Designing a nanobody against a Clostridium DUF3139 protein

A tyrosine on a strand of the target, a DUF3139 domain-containing protein from Clostridium, stood out in the site because both CDR1 and CDR3 of the nanobody met it. All structures and effects on binding described here were computed, not measured.

Target: MFDKLNKKWITKHKIVTVLIGLCFTQMAVIGYKKYQVYNNVRAYLINTKGYKAQNIKKIKVTHTYLGIILGPSSYPISVVFTDEPNALYQYAGYDKIYQLGVAGKPNEGKDFKYFEKPNVSK

Starting nanobody: EVQLLESGGGEVQPGGSLRLSCAASGFTISDYNMHWYRQAPGKQREWVSTIFPEGYTLYAESVKGRFTISRDNAKNTLYLQMSSLRAEDTAVYYCARVSSSEPRVDVWGQGTLVTVKP

Folding the sequences together gives this model.
């Protein structure tokens, strides 16, 4: 009787330990992927668009809650530029980054400096 | 051939509601980032909403809380439920797919006109 009860207790702790380990592994994978997206968007802004690093105030990468390690996941991106503090630029993608749009307000009397016109011709 | 076909536009009074549909053919919509854009007369085409393959959604600040993007994967159809409509929502609405090879829209629908009249 005590051996059976002790064996169930040990098995339950092993199962809990494995589940905790899988959670940590999943968190580490998500963290790595967020870091990759951060680097990809930074490279896009600096290398592809030619912006200076000092013009980029903040890059925020979000992981979607629906993502699992084996399922599809998304990493939407928000960027604030130093000279447009009231504008929030939104991007998407993973390896290849593209701009969705911009929210908020431009500087007084000016257009959104970093806005990218959608390609509507083809 | 890849095509997107919008429908459901029309004339509505302020505070009204409309549901736009976008029927996709030639590809599976749940495999792509799918978007709604709109273009008011004399203005640039602007992003409205996005749905990701796993179902996560994003909205432009100007429509957040009033518009809902969704899809029916069995019908291969994208939707935009619009409520609390305002005069500034008057525009031609387009659904769009982003290319897997270039980070830009590669397929646009023909557009459907939404007019909000006072």
């Amino acid at each position: 009787m005590f051996d059976k009860l002790n064996k169930k207790w040990i098995t339950k702790h092993k199962i809990v330990t494995v589940l905790i380990g899988l959670c940590f592994t999943q968190m580490a994978v998500i963290g790595y992927k967020k870091y990759q997206v951060y680097n990809n968007v930074r490279a896009y802004l600096i290398n592809t668009k030619g912006y200076k690093a000092q013009n980029i105030k903040k890059i925020k990468v979000t992981h979607t809650y629906l993502g699992i390690i084996l399922g599809p996941s998304s990493y939407p991106i928000s960027v604030v530029f130093t000279d447009e503090p009231n504008a929030l630029y939104q991007y998407a993608g993973y390896d290849k980054i593209y701009q969705l749009g911009v929210a908020g307000k431009p500087n007084e009397g000016k257009d959104f400096k970093y806005f990218e016109k959608p390609n509507v011709s083809k | 051939e890849v095509q997107l076909l919008e429908s459901g536009g029309g004339e509505v009074q302020p505070g009204g509601s409309l549901r736009l549909s976008c029927a996709a053919s030639g590809f599976t919509i749940s495999d792509y980032n799918m978007h709604w854009y709109r273009q008011a007369p004399g203005k640039q085409r602007e992003w409205v909403s996005t749905i990701f393959p796993e179902g996560y959604t994003l909205y432009a600040e100007s429509v957040k809380g009033r518009f809902t993007i969704s899809r029916d994967n069995a019908k291969n159809t994208l939707y935009l439920q619009m409520s609390s409509l305002r005069a500034e929502d008057t525009a031609v609405y387009y659904c769009a797919r982003v290319s897997s090879s270039e980070p830009r829209v590669d397929v646009w629908g023909q557009g459907t006109l939404v007019t909000v009249k006072p």

That tyrosine, target Tyr98, formed hydrogen bonds with binder Asn33 and His35 and lay against binder Val98 and Pro103. CDR2 covered the region around target Ser74 and Pro76, while the framework reached target Gln90, Leu100 and the loop from Lys117 to Val120. Each design added mutations to the best nanobody so far, the incumbent, and was compared with it.

1. Asn33Asp + Pro103Ala scored above the starting nanobody and became the incumbent. In CDR1, Asp33 kept the hydrogen bond to target Tyr98 and added one to target Ser74; carboxylates are good acceptors for such hydroxyls. In CDR3, Ala103 touched target Lys96 as well as Tyr98. The pose also shifted, and neither mutation could be credited alone.

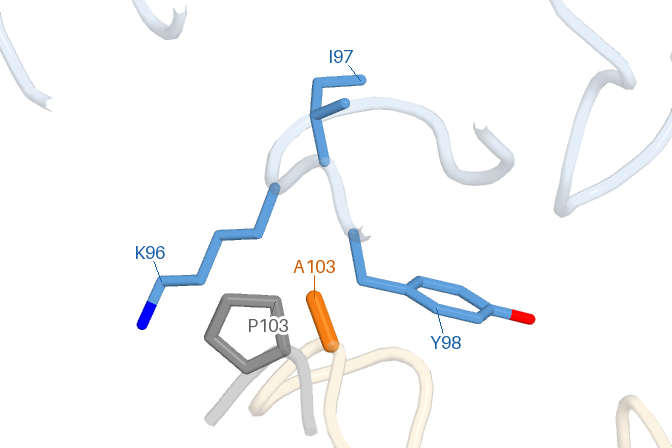
Pro103Ala beside target Lys96, Ile97 and Tyr98, with the old side chain gray, the new one orange and target residues blue. The close-ups each come from a single predicted structure, whose polar contacts are dashed; only those that persist from model to model count as bonds in the text.

2. Asp33Gly + Tyr59Ala scored far below the incumbent. The model could not place the nanobody reliably. Binder Tyr59 had only grazed target Gln90, so the likelier cost was losing the carboxylate that bonded to target Ser74 and Tyr98.

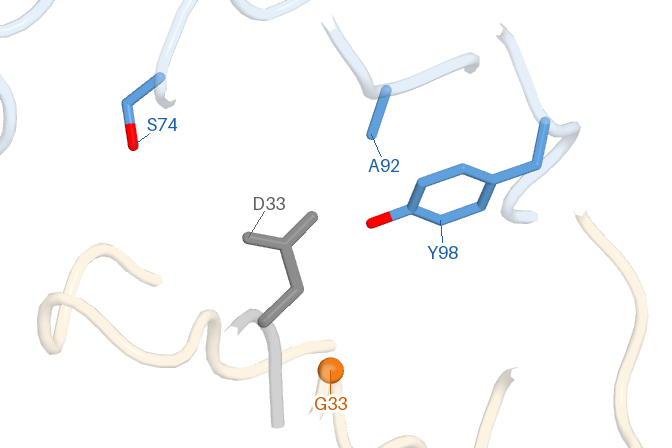
Asp33Gly near target Ser74, Ala92 and Tyr98.

3. Asp33Leu + Tyr56Asp was far less likely to bind, by the model, and gave no dependable pose. Leucine resembles aspartate in size, but its side chain cannot form hydrogen bonds. Asp56 also replaced a CDR2 ring that had rested against target Thr64 and Pro76. Either loss could have mattered.

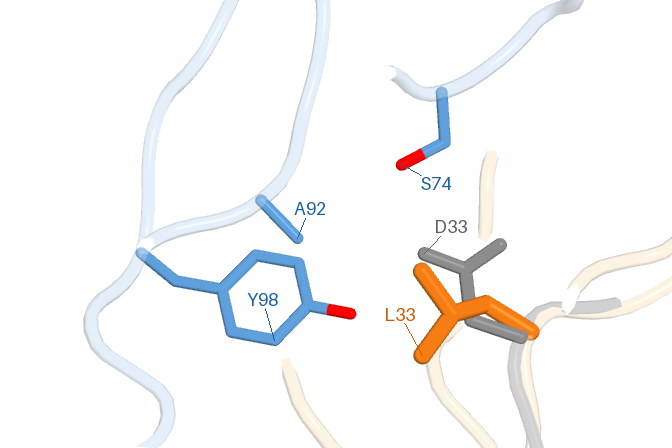
Asp33Leu laid onto the incumbent's pose, near target Ser74, Ala92 and Tyr98.

4. Asp33Tyr + Glu54Phe scored far below the incumbent, leaving the binding arrangement unresolved. Binder Glu54 had lain against target Tyr65 and Pro72. Both mutations exchanged acids for bulky rings, and Tyr33 may have crowded the space beside target Ser74 and Tyr98.

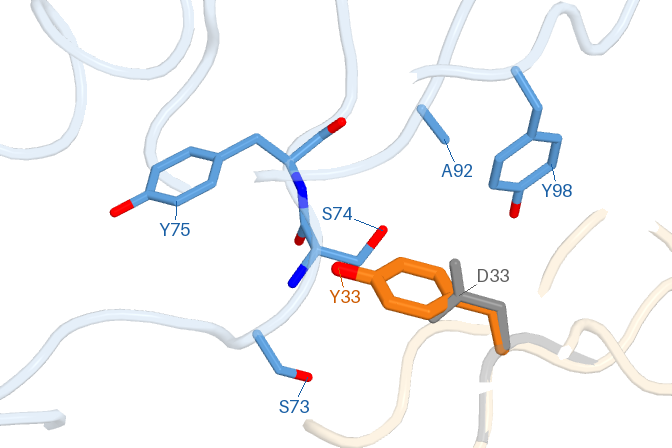
Asp33Tyr overlaid on the incumbent's pose, with target Ser74, Tyr75 and Tyr98.

5. Ala103Tyr + Val105Ile scored below the incumbent. Tyr103 kept alanine's contacts with target Lys96 and Tyr98 and also reached Gly93, while Ile105, like valine, only brushed target Asn119. Binder Tyr37 gained a hydrogen bond to the backbone of target Leu100. These added contacts did not explain the decline.

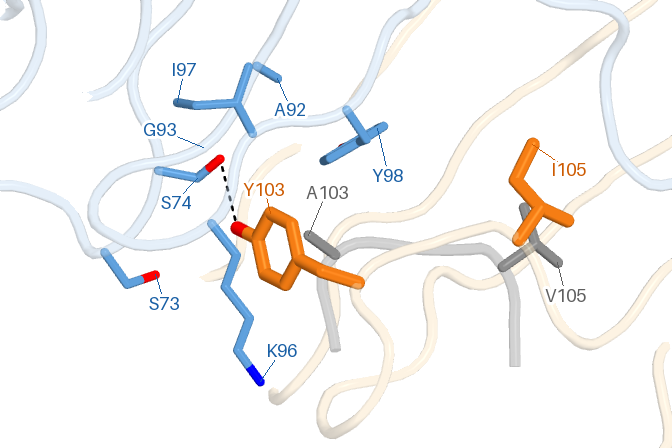
Ala103Tyr + Val105Ile with target residues including Gly93, Lys96 and Tyr98.

6. Leu58Val + Ala103Glu made binding far less likely, by the model, and no trustworthy pose emerged. The shorter valine may have lost leucine's contact with target Pro76. Glutamate might seem suited to target Lys96, but burying its charge against target Tyr98 could have been costly.

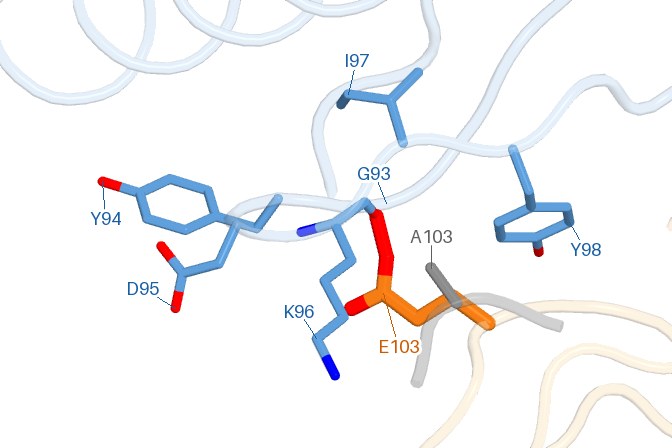
Ala103Glu near target Asp95, Lys96 and Tyr98.

7. Ala103Pro + Arg104Glu scored far below the incumbent. The restored proline touched target Tyr98 but lost Lys96. Arg104 had skimmed target Asn119, whereas Glu104 found no lasting partner. These losses were modest, so stiffening CDR3 or reversing a charge within it may also have contributed.

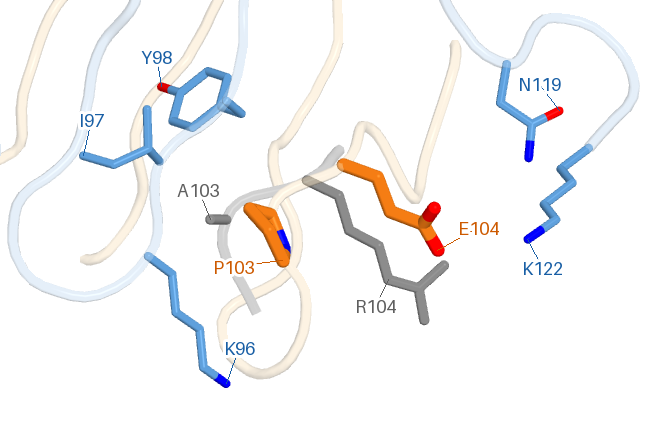
Ala103Pro + Arg104Glu with target Lys96, Tyr98, Asn119 and Lys122.

8. With Glu102Gln + Ala103Tyr, the design scored far below the incumbent and could not be positioned with confidence. Binder Glu102 had made no stable target contact. Because Tyr103 had allowed a pose in design 5, an indirect role for Glu102, perhaps in shaping CDR3, was plausible.

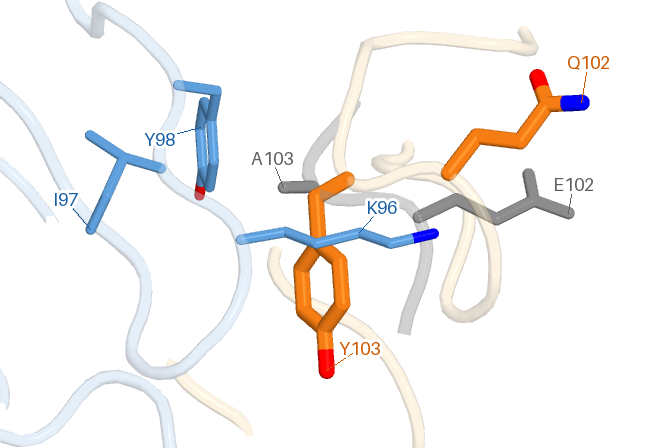
Glu102Gln + Ala103Tyr beside target Lys96, Ile97 and Tyr98.

9. Asp33Pro + Tyr59Thr was far less likely to bind, by the model, which settled on no pose. Proline could not reproduce aspartate's hydrogen bonds to target Ser74 and Tyr98, and may have distorted CDR1. Any effect of losing binder Tyr59's faint contact with target Gln90 could not be separated.

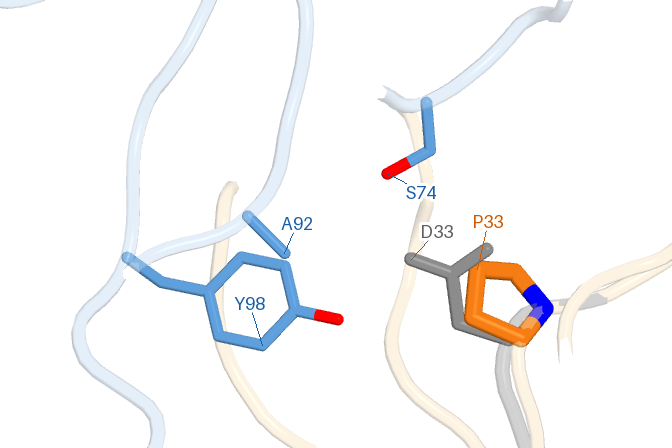
Asp33Pro placed on the incumbent's pose, near target Ser74, Ala92 and Tyr98.

10. Leu58Pro + Ala103Pro scored far below the incumbent and yielded no reliable complex. Leu58 had met target Pro76, and Ala103 target Lys96 and Tyr98. Proline restricts the backbone and lacks an amide hydrogen, so either segment could have been disturbed.

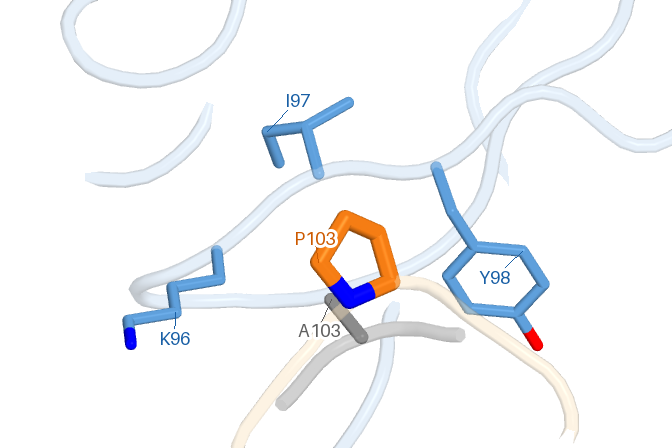
Ala103Pro laid onto the incumbent's pose, beside target Lys96, Ile97 and Tyr98.

11. Phe52Trp + Ser101Asp was less likely to bind, by the model. Trp52 kept phenylalanine's contacts with target Ser74 and Pro76 and hydrogen-bonded to Ser74, but lost target Ala92. Asp101 retained the bond from its backbone to target Lys96. Elsewhere, binder Tyr37 bonded to the backbone of target Leu100, and binder Gln44 reached target Phe115. A poorer fit of the larger ring may have outweighed these gains.

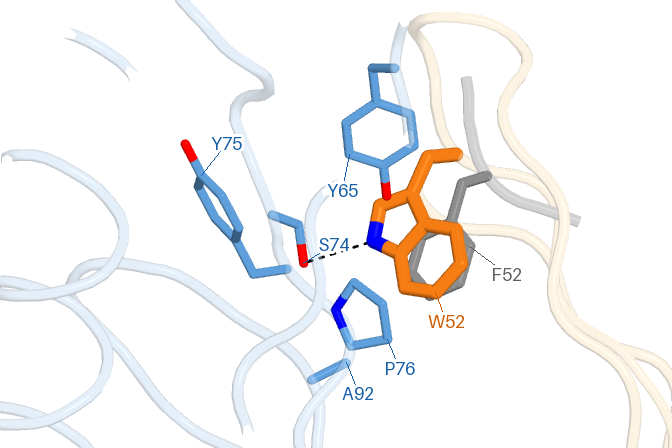
Phe52Trp among target Ser74, Tyr75, Pro76 and Ala92.

12. Phe52Tyr + Glu54Asp scored far below the incumbent, with no credible placement despite the conservative chemistry. The added hydroxyl may have fitted poorly where Phe52 met target Ser74, Pro76 and Ala92, or the shorter acid may have fallen short of target Tyr65 and Pro72.

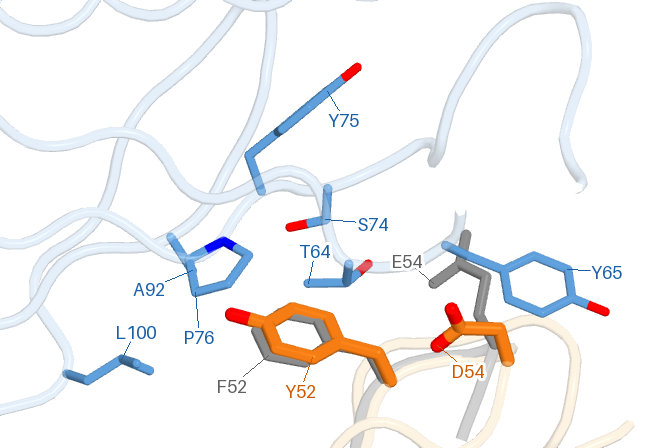
Phe52Tyr + Glu54Asp overlaid on the incumbent's pose, with target Tyr65, Ser74, Pro76 and Ala92.

13. Phe52Thr + Tyr56Ser left the nanobody far less likely to bind, by the model, and its position uncertain. Both original rings had leaned on target Pro76. Aromatic faces pair well with proline, and small polar side chains probably could not cover that surface.

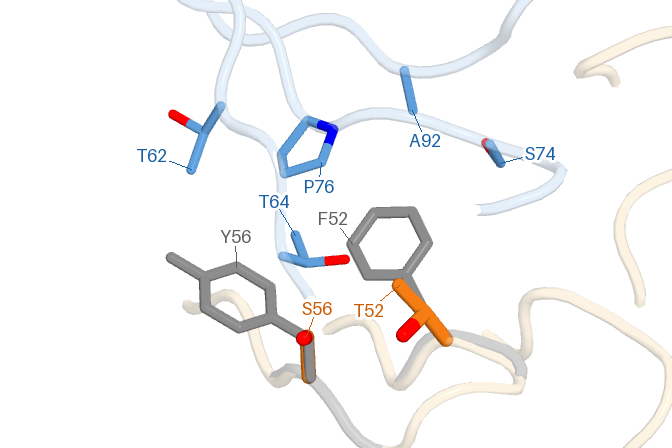
Phe52Thr + Tyr56Ser placed on the incumbent's pose, near target Thr64, Ser74, Pro76 and Ala92.

14. Glu54Ser + Ala103Pro scored far below the incumbent, without a well-defined pose. Serine may have lacked glutamate's reach toward target Tyr65 and Pro72. Restoring binder Pro103 had again accompanied a large drop, though never as the only mutation.

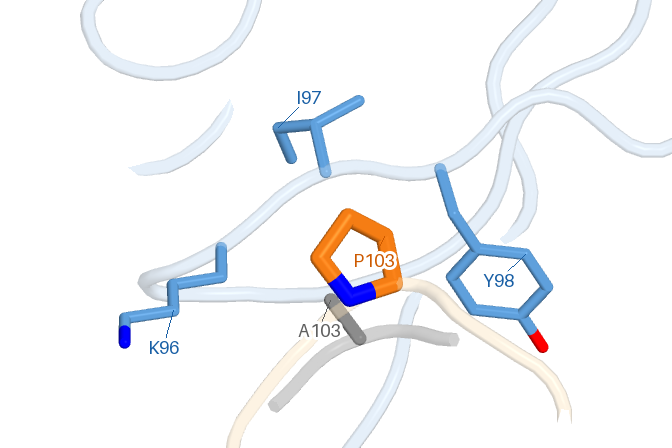
Ala103Pro overlaid on the incumbent's pose, with target Lys96, Ile97 and Tyr98.

15. Leu58Trp + Val98Ile scored above the incumbent and replaced it, carrying Asp33 and Ala103 forward. Leu58 had touched only target Pro76, whereas Trp58 also spread across target Ile77, Gln90 and Leu100. Binder Ile98 stayed against target Tyr98, and binder Phe52 gained target Tyr75. The broad indole was the more visible explanation, although isoleucine's extra bulk may also have helped.

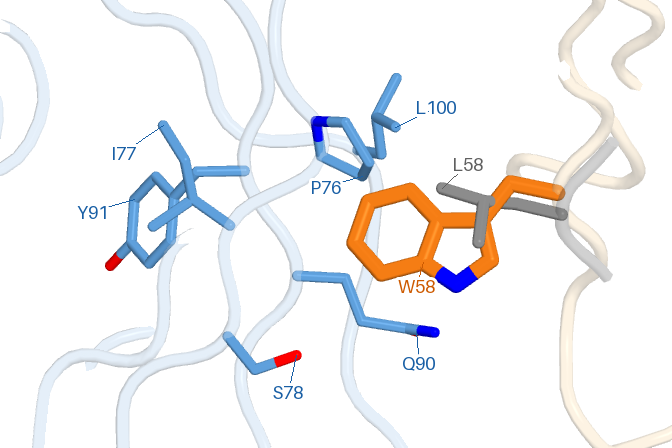
Leu58Trp beside target Pro76, Ile77, Gln90 and Leu100.

16. Ser99Asp + Ser101Glu scored about level with the new incumbent and was not kept. Binder position 99 had no persistent target contact before or after, and Glu101 only grazed target Lys96, as Ser101 now did. The added charges apparently found little to engage.

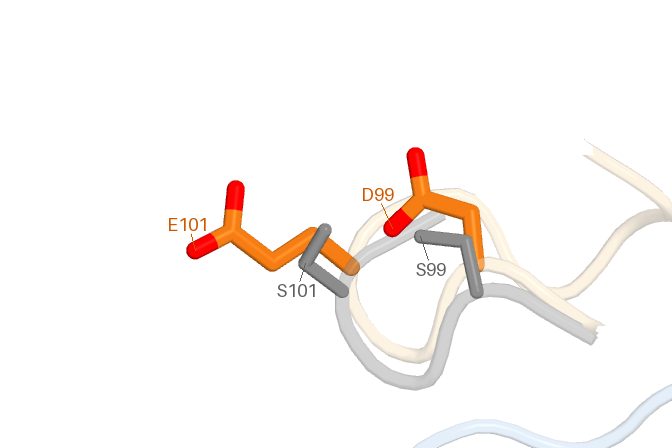
Ser99Asp + Ser101Glu, with no target residue close enough to be drawn.

17. Tyr56Arg + Tyr59Phe was far less likely to bind than the incumbent, by the model. Arg56 lost target Thr64 and scarcely reached Pro76, while Phe59 brushed target Gln90 as tyrosine had. Binder His35 lost its hydrogen bond to target Tyr98, and binder Phe52 its contact with target Tyr75. Removing the ring at position 56 may thus have loosened the wider interface.

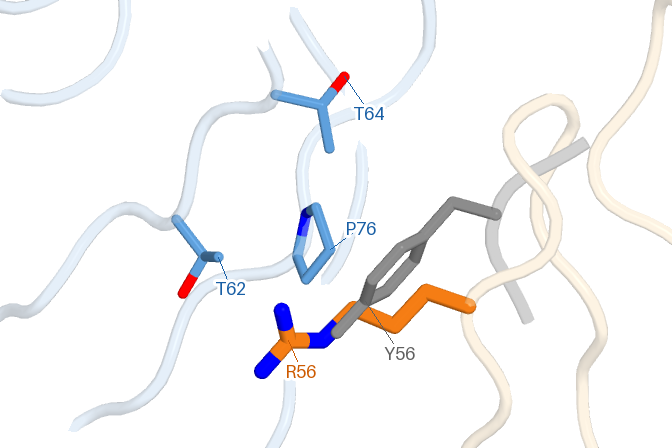
Tyr56Arg near target Thr62, Thr64 and Pro76.

The best design overall was design 15, carrying Asn33Asp + Leu58Trp + Val98Ile + Pro103Ala. It scored far above the starting nanobody, and its interface was predicted with moderate confidence.

Final nanobody: EVQLLESGGGEVQPGGSLRLSCAASGFTISDYDMHWYRQAPGKQREWVSTIFPEGYTWYAESVKGRFTISRDNAKNTLYLQMSSLRAEDTAVYYCARISSSEARVDVWGQGTLVTVKP

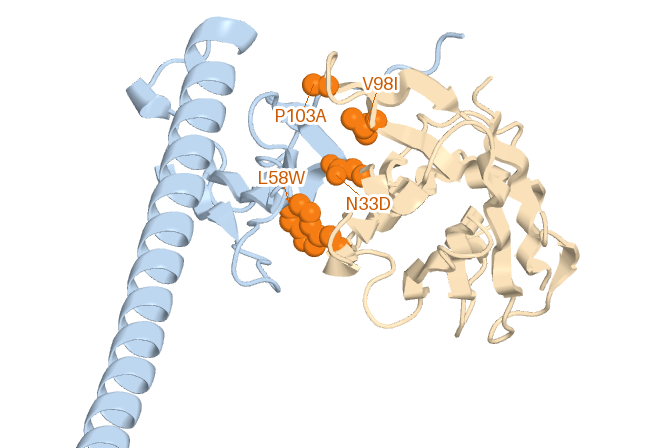
The whole final complex, with the target pale blue, the binder pale orange and side chains that differ from the start as orange spheres.

Because mutations came in pairs, preferences at single positions remained inferences. Around target Tyr98, the predictions favored hydrogen-bonding partners at binder Asp33 and His35, an aliphatic side chain at binder position 98 and a small alanine at 103. Around target Pro76, they favored the binder's aromatic Phe52, Tyr56 and Trp58, with Glu54 reaching toward target Pro72. Framework residues Tyr37, Gln44, Arg45 and Trp108 covered the target's 117–120 loop, and framework Trp47 met target Gln90 and Leu100, although none was varied.

The predictions disfavored designs that replaced binder Asp33, altered Phe52, removed the Tyr56 ring, or put proline, glutamate or tyrosine at 103. Extra acids at binder positions 99 and 101 brought no predicted benefit. The favored binder offered compact polar partners to target Ser74 and Tyr98, and broad aromatic cover from target Pro76 across to Leu100.